Engineer: The target is a CENP-V/GFA domain-containing protein from Coleophoma: MASVNGACNCGAVQISIPEADFPKESLLCHCLNCKASGSALASLNLVIPASSVKMEKGQPKKYLETEGASGKPLDRWFCGDCGSPCFSISSAMPEISFVKSGLFMKEFKKTGRTMPAPAKEGWWRNHEEWEKSVGRNVVE

The starting nanobody, numbered sequentially, is: QVQLQESGGGLVQAGGSLRLSCAASGSILSGNPMGWYRQAPGKQREFVAISFVGVTAYAGSVKGRFTISRDNAKNTVYLQMNSLEPEDTAVYYCNVYYGGTHYWGQGTQVTVSA

Predicted starting complex, target first:
């Protein structure tokens, strides 16, 4: 069975996702909590069935976020050793994992695979004035 | 005020097909998660399918047989159900996550006879 492999920065947390469930497009989120948790301009998320995310090595730690833009509790999972954000699961959609694309970037660069481009760019109102949007659909 | 209306349920023989529709108020479908859940007699409501930003996911029991789709121009989400089995008998509910809240339709009955 073909799978797509991802890992945190230090390699202590490793996951795999069946190729059939790996999305062709991604979601870029500019909410302030995504910016804070990743120290980034936005989070680039791969929206994947939670049951399809297999833990191959290690266990991430959980931060329960109760004050976010969605108004529903969100579990942000991250590597306890290196801090890499791994995935988030909302209590509103427990069947879905918002997997952080950063887990795949080292592997994709090595194999020449392109990261799925964002179909949606949410919370755009939080962008810095020097940024340009990159998603097909931009939502403030 | 979010309103959801399911339709398309009915009685079908095993092996048959049905297409469920869920009409939503306004333009709430664009960019928001929408899905289908079902509840069989005496059982808890269970996840069937979800569509979000061009991504779909399915419960294992329906994967390959059911297809969720959406028509944003009509503010409608669909569930195409093929190769139906008696175990698919349930009330099917449409759901949208909007403004921090889940909204549910009234449900539509699907009955699959042997």
């Amino acid at each position: 069975m073909a799978s797509v492999n991802g890992a945190c920065n230090c390699g202590a947390v490793q996951i795999s996702i069946p190729e059939a469930d790996f999305p062709k497009e991604s979601l870029l989120c500019h909410c302030l909590n995504c910016k804070a948790s990743g120290s980034a301009l936005a989070s680039l998320n791969l929206v994947i069935p939670a049951s399809s995310v297999k833990m191959e090595k290690g266990q991430p730690k959980k931060y329960l976020e109760t004050e976010g833009a969605s108004g529903k509790p969100l579990d942000r999972w991250f590597c306890g050793d290196c801090g890499s954000p791994c995935f988030s699961i909302s209590s509103a959609m427990p069947e879905i994992s918002f997997v952080k694309s950063g887990l795949f970037m080292k592997e994709f660069k090595k194999t020449g695979r392109t990261m799925p481009a964002p179909a949606k760019e949410g919370w755009w109102r939080n962008h810095e004035e020097w940024e340009k949007s990159v998603g097909r659909n931009v939502v403030e | 005020q979010v309103q959801l209306q399911e339709s398309g349920g009915g009685l079908v023989q095993a092996g048959g097909s049905l297409r469920l529709s869920c009409a939503a108020s306004g333009s709430i479908l664009s960019g928001n998660p929408m899905g289908w859940y079902r509840q069989a007699p005496g059982k808890q409501r269970e996840f069937v399918a979800i569509s979000f930003v061009g991504v779909t996911a399915y419960a294992g029991s329906v994967k390959g047989r059911f297809t969720i789709s959406r028509d944003n121009a009509k503010n409608t989400v669909y569930l195409q159900m093929n190769s139906l089995e008696p175990e698919d008998t349930a009330v099917y509910y449409c759901n949208v996550y909007y403004g921090g809240t889940h909204y549910w339709g009234q449900g539509t009955q699907v009955t699959v006879s042997a």

Analyst: Every structure and outcome here is computed, and none is confirmed by experiment.

Engineer: What happens with the nanobody mutations Phe52 to His in CDR2 and Tyr97 to His in CDR3?

Analyst: The design ranks worse than the start. Phe52 originally lies against the target's Leu27, Val47 and Phe98, and Tyr97 against its Lys72 and Ala92. The variant cannot be placed reliably, so its contacts are unknown.

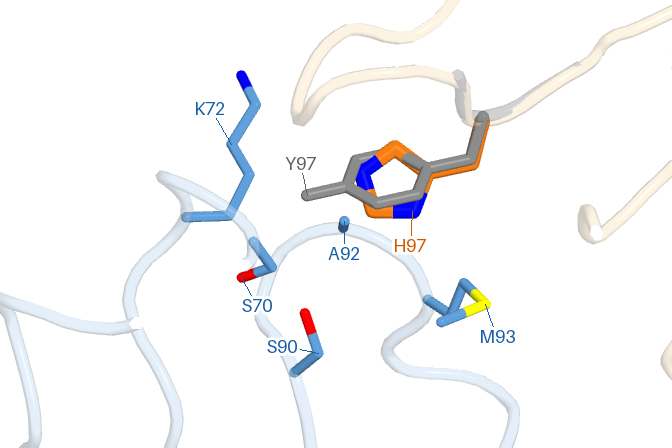
Tyr97 to His, overlaid on the earlier pose near Lys72 and Ala92, with the old side chain gray, the new orange and target residues blue. In every panel, a dashed line is a polar contact in that particular model; the discussion ignores those that don't recur across predictions.

Engineer: What about Gly31 to Arg in CDR1, Ile50 to Asn in CDR2 and Gly100 to Glu in CDR3?

Analyst: Predicted affinity falls, and the pose is uncertain. In the start, Gly31's backbone hydrogen-bonds to the target's Lys120, Ile50 touches its Ile96, and Gly100 grazes its Ser70 and Lys72. Arginine might repel Lys120, but any of the mutations could be responsible.

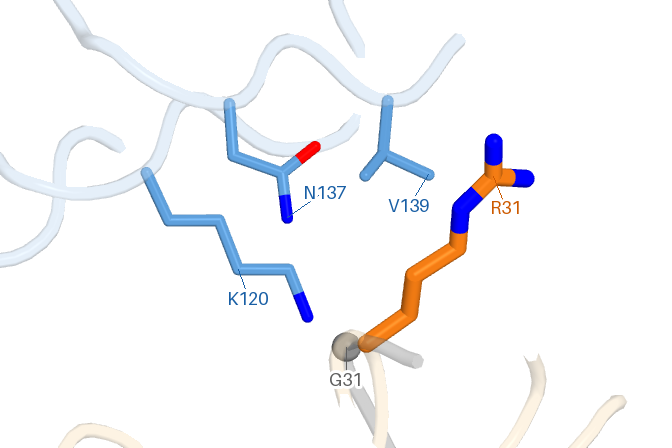
Gly31 to Arg near the target's Lys120, Asn137 and Val139.

Engineer: And Ile50 to Val with Ala57 to Gly, both in CDR2?

Analyst: This scores below the start, with no dependable pose. Shortening both side chains may remove nonpolar contact, from Ile50 with the target's Ile96 and from Ala57 with its Pro49.

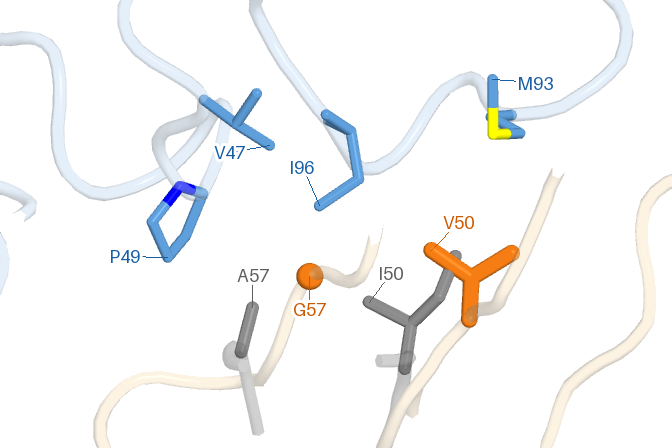
Ile50 to Val and Ala57 to Gly near the target's Pro49 and Ile96.

Engineer: How do Gly31 to Ile and Tyr97 to Asn fare?

Analyst: Predicted affinity is about unchanged, so the start stays. Ile31 trades the backbone hydrogen bond for packing against the target's Lys120, Asn137 and Val139. Asn97 only brushes its Ala92 and Met93, giving up tyrosine's closer contact. Gains and losses may cancel.

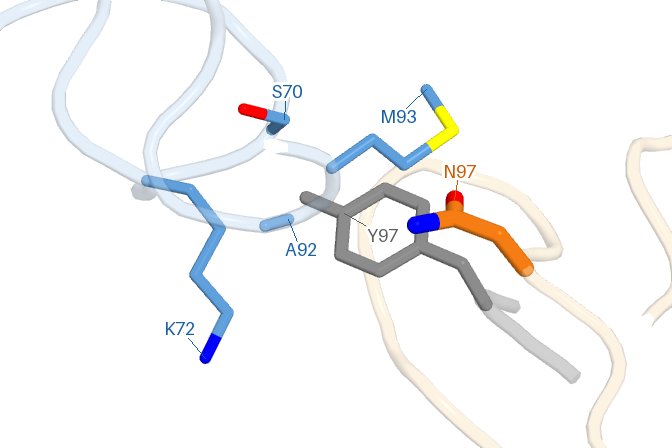
Tyr97 to Asn near the target's Lys72, Ala92 and Met93.

Engineer: What about Gly31 to Phe with Ala57 to Ile?

Analyst: Predicted affinity rises, making this the best design so far. Phe31 keeps the backbone bond to the target's Lys120 and adds packing there and on Asn137. Ile57 keeps the target's Pro49 and also reaches Ile96. Both plausibly bury more nonpolar surface.

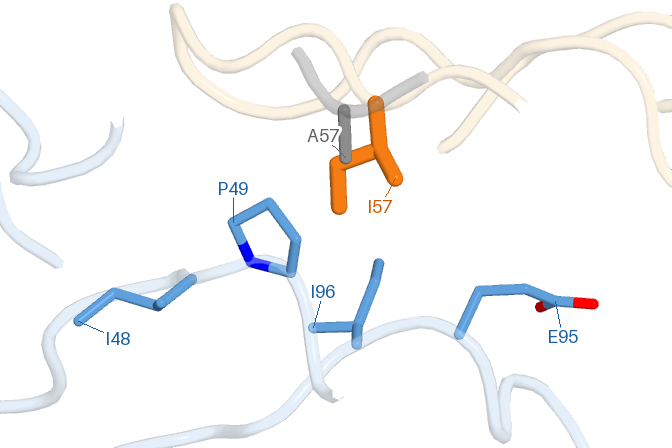
Ala57 to Ile near the target's Pro49 and Ile96.

Engineer: From there, Phe52 to Tyr and Val55 to Ser in CDR2?

Analyst: The design ranks far better, and both mutations carry forward. The ring at 52 stays on the target's Leu27 and Phe98, now meeting Val47 instead of Ile96. Ser55 touches Val47 as valine does, but also hydrogen-bonds to its backbone. That bond may anchor the loop, though neither mutation is tested alone.

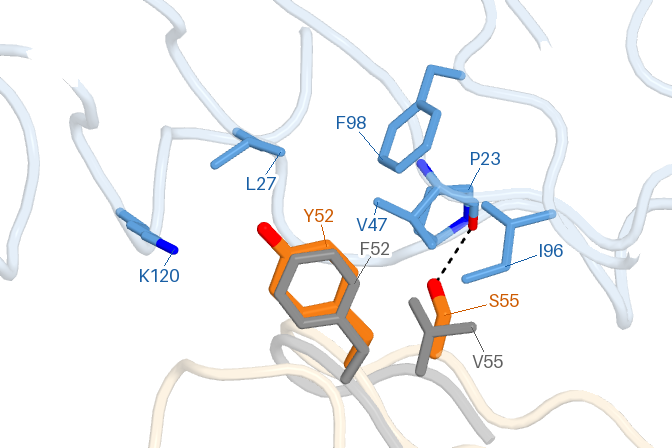
Phe52 to Tyr and Val55 to Ser near the target's Leu27, Val47 and Phe98.

Engineer: Next, Val53 to Ile and Ser55 to Leu?

Analyst: Predicted affinity falls sharply against the best design so far. Residue 53 shifts from the target's Val47 to Leu27. Leu55 spreads across its Val47, Ile48 and Pro49 but loses the hydrogen bond, suggesting that extra packing is a poor substitute.

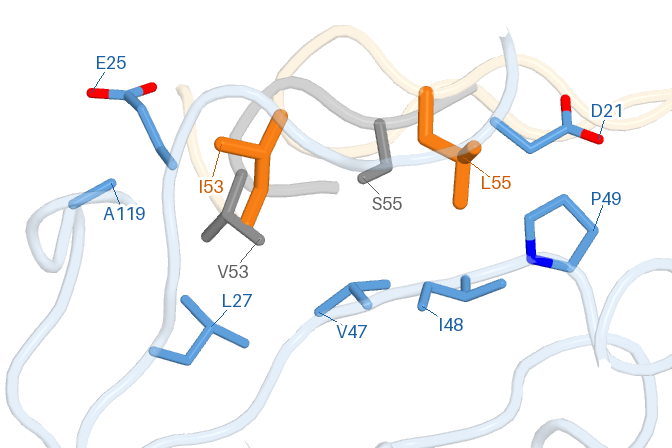
Val53 to Ile and Ser55 to Leu near the target's Leu27, Val47 and Pro49.

Engineer: And Tyr52 to Glu with Val53 to Asn?

Analyst: It scores far below the best design so far. Glu52 forms a salt bridge with the target's Lys120 and keeps Val47, but loses Leu27 and Phe98. Asn53 leaves Val47 for Leu27 and a hydrogen bond to the target's Ser26 backbone. These polar gains apparently cannot replace the ring's hydrophobic packing.

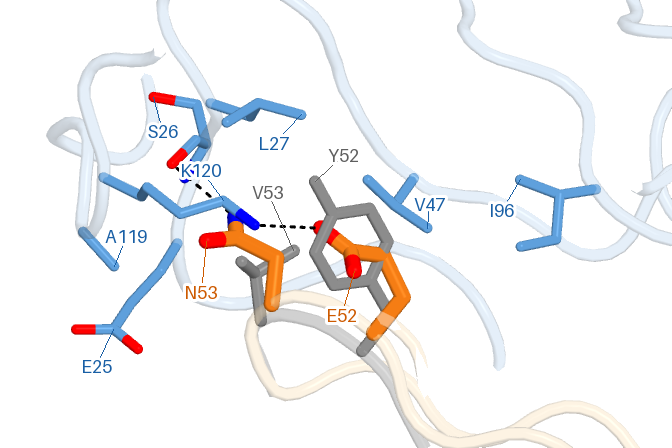
Tyr52 to Glu and Val53 to Asn near the target's Ser26, Leu27 and Lys120.

Engineer: What do Val53 to Leu and Gly54 to Ser do?

Analyst: They are predicted to improve binding, and both are kept. Where glycine hardly meets the target's Glu25, Ser54 rests against it and hydrogen-bonds to the backbone of Lys24 and Glu25. Leu53 swaps packing on the target's Val47 for scattered light contacts, so serine is the likelier contributor.

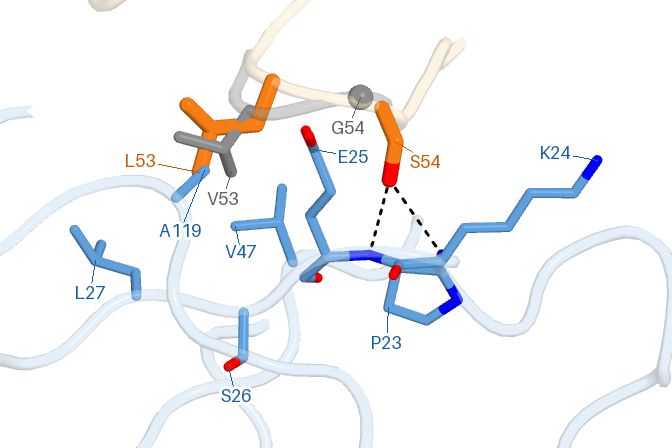
Val53 to Leu and Gly54 to Ser near the target's Lys24, Glu25 and Leu27.

Engineer: How about Ser54 to Asn, Ser55 to Arg and Ile57 to Tyr?

Analyst: Predicted affinity decreases greatly, and no reliable pose emerges. Larger residues may not fit where the serines bond to the target's backbone, or where Ile57 meets its Pro49, Glu95 and Ile96.

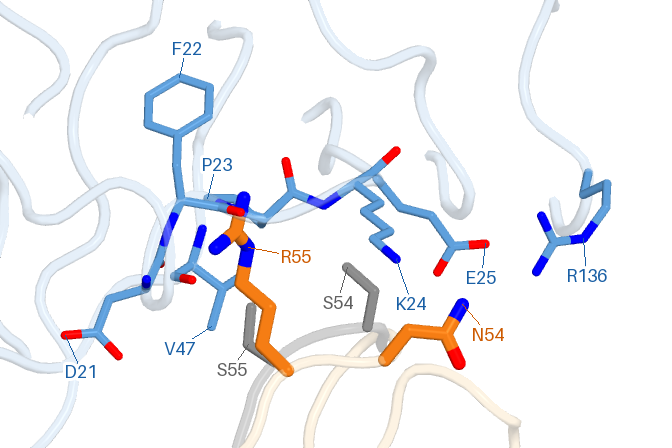
Ser55 to Arg and Ser54 to Asn, overlaid on the earlier pose near the target's Lys24, Glu25 and Val47.

Engineer: And Phe31 to Tyr with Thr56 to Ile in CDR2?

Analyst: The design ranks about level with the best design so far, which stays. Tyr31 repeats phenylalanine's contacts with the target's Lys120 and Asn137, and residue 56 only skims its Pro49 either way. Ile57 loses touch with the target's Glu95, without evident cost.

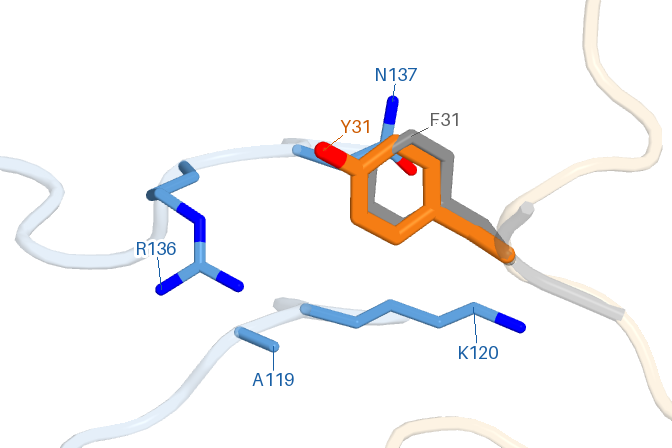
Phe31 to Tyr near the target's Lys120 and Asn137.

Engineer: What follows from Ile50 to Asn, Ser54 to Gln and Ile57 to Asp?

Analyst: It ranks far worse, with an uncertain pose. Ile50 has only slight contact to lose by now. Glutamine may be too long for Ser54's backbone bonds, and aspartate would bring charge to the target's Pro49 and Ile96, beside the like-charged Glu95.

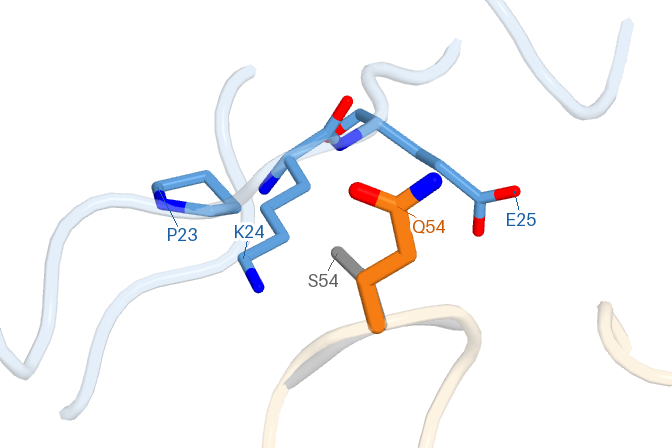
Ser54 to Gln, overlaid on the earlier pose near the target's Pro23, Lys24 and Glu25.

Engineer: Then Tyr52 to Thr and Ser54 to Thr?

Analyst: Predicted affinity falls steeply. In the best design so far, Tyr52 covers the hydrophobic patch and also hydrogen-bonds to the target's Lys120, whereas Thr52 just grazes its Val47 and Ile96. Thr54 touches the target's Glu25 but, despite its hydroxyl, loses serine's bonds. Phe31 also loses its bond to Lys120, suggesting a wider shift.

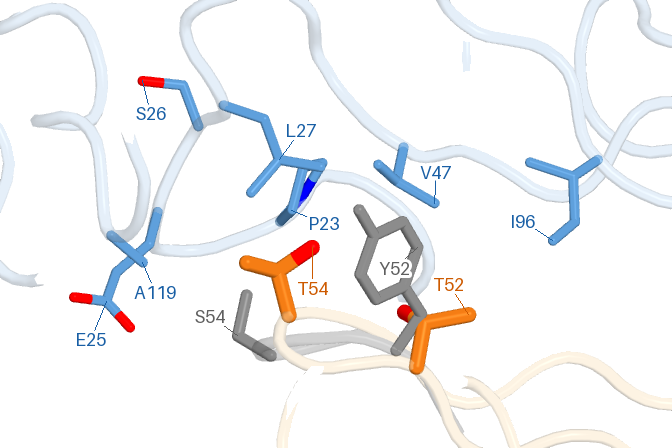
Ser54 to Thr and Tyr52 to Thr near the target's Glu25, Leu27 and Val47.

Engineer: What about Leu53 to Arg with Ser54 to Asp?

Analyst: The pair is predicted to impair binding severely, and the variant has no trustworthy placement. Leu53 sits near the target's Lys120 and Ser54 against its Glu25, so each new charge could face a like charge.

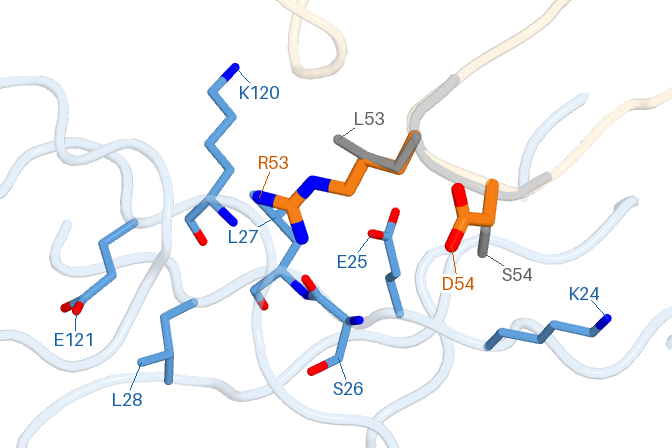
Ser54 to Asp and Leu53 to Arg, overlaid on the earlier pose near the target's Glu25 and Lys120.

Engineer: And Phe31 to Ile, Tyr52 to Asp and Ser55 to Ala?

Analyst: This scores far below the best design so far. Neither Ile31 nor Asp52 holds a lasting target contact. Ala55 touches the target's Val47 without the hydrogen bond, and Ser54 loses its hold on Glu25. Since Ile31 packs well in an earlier design, the CDR2 mutations seem likelier causes.

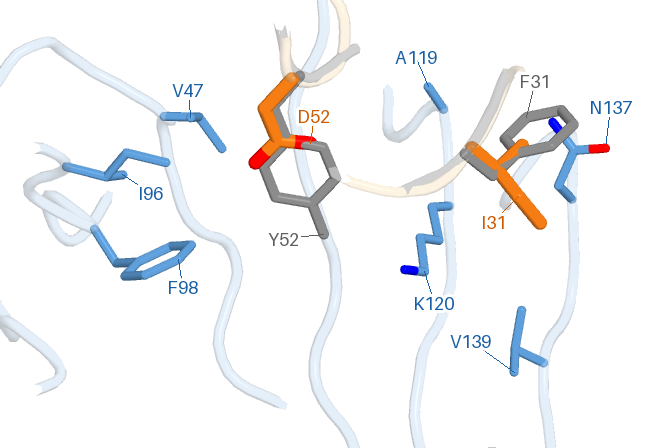
Tyr52 to Asp and Phe31 to Ile near the target's Val47, Phe98 and Lys120.

Engineer: How about Leu29 to Val and Asn32 to Asp in CDR1, with Gly99 to Arg in CDR3?

Analyst: Predicted affinity increases, giving a new best design so far. Asp32 turns asparagine's faint contact with the target's Lys120 into a salt bridge, the most plausible cause. Residue 29 makes no stable contact either way, Arg99 newly brushes the target's Val139, and Ser54 gains packing on its Lys24.

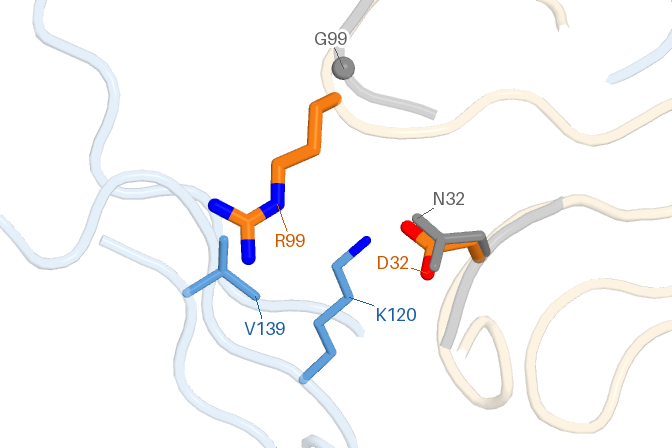
Asn32 to Asp and Gly99 to Arg near the target's Lys120 and Val139.

Engineer: And Tyr52 to Met, Ser55 to Met and His102 to Tyr in CDR3?

Analyst: It ranks far worse. Met52 keeps the target's Val47 and Phe98 but loses Leu27 and the Lys120 bond. Met55 trades its hydrogen bond for broader packing. Tyr102 replaces histidine's bond to the target's Ala92 backbone with one to Ser90, and rests on its Lys72, Ala92 and Met93. Phe31 and Ser54 lose hydrogen bonds too, which the added packing seemingly cannot offset.

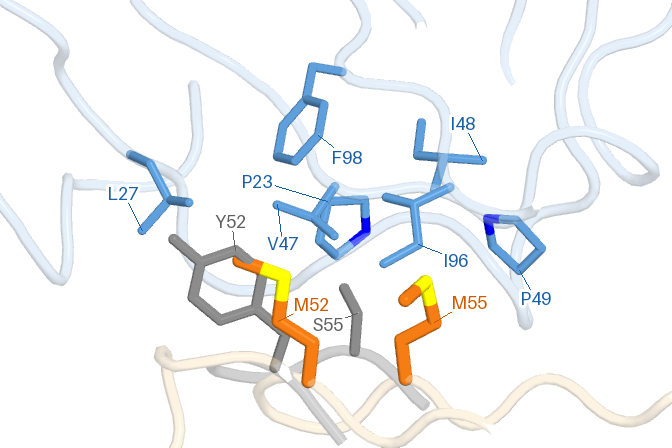
Tyr52 to Met and Ser55 to Met near the target's Leu27, Val47 and Phe98.

Engineer: Which design is best overall?

Analyst: The one carrying Val29, Phe31, Asp32, Tyr52, Leu53, Ser54, Ser55, Ile57 and Arg99. It ranks far better than the start, with a confidently predicted interface: QVQLQESGGGLVQAGGSLRLSCAASGSIVSFDPMGWYRQAPGKQREFVAISYLSSTIYAGSVKGRFTISRDNAKNTVYLQMNSLEPEDTAVYYCNVYYRGTHYWGQGTQVTVSA

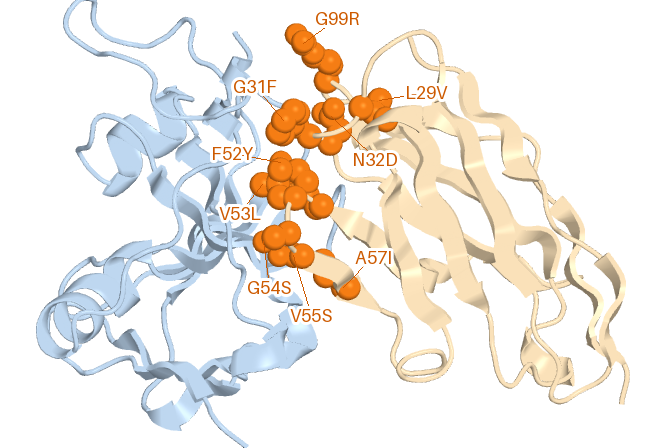
The final complex, target pale blue and nanobody pale orange, with side chains that differ from the start as orange spheres.

Engineer: What does this target want from a binder?

Analyst: The predictions favor an interface centered on CDR2: tyrosine at 52 over the target's Leu27, Val47 and Phe98, serines at 54 and 55 bonding to its backbone at Lys24, Glu25 and Val47, and isoleucine at 57 against its Pro49 and Ile96.

In CDR1, they favor an aromatic residue at 31 and aspartate at 32, both engaging the target's Lys120. The nanobody's Pro33, Phe47, Tyr97 and His102 add support along the target's Ala92, Met93 and Glu95.

They disfavor losing the six-membered ring at 52, replacing either serine with something larger, and adding charge at 52 to 55 or at 57. Because the mutations always come in groups, each single-position preference remains an inference.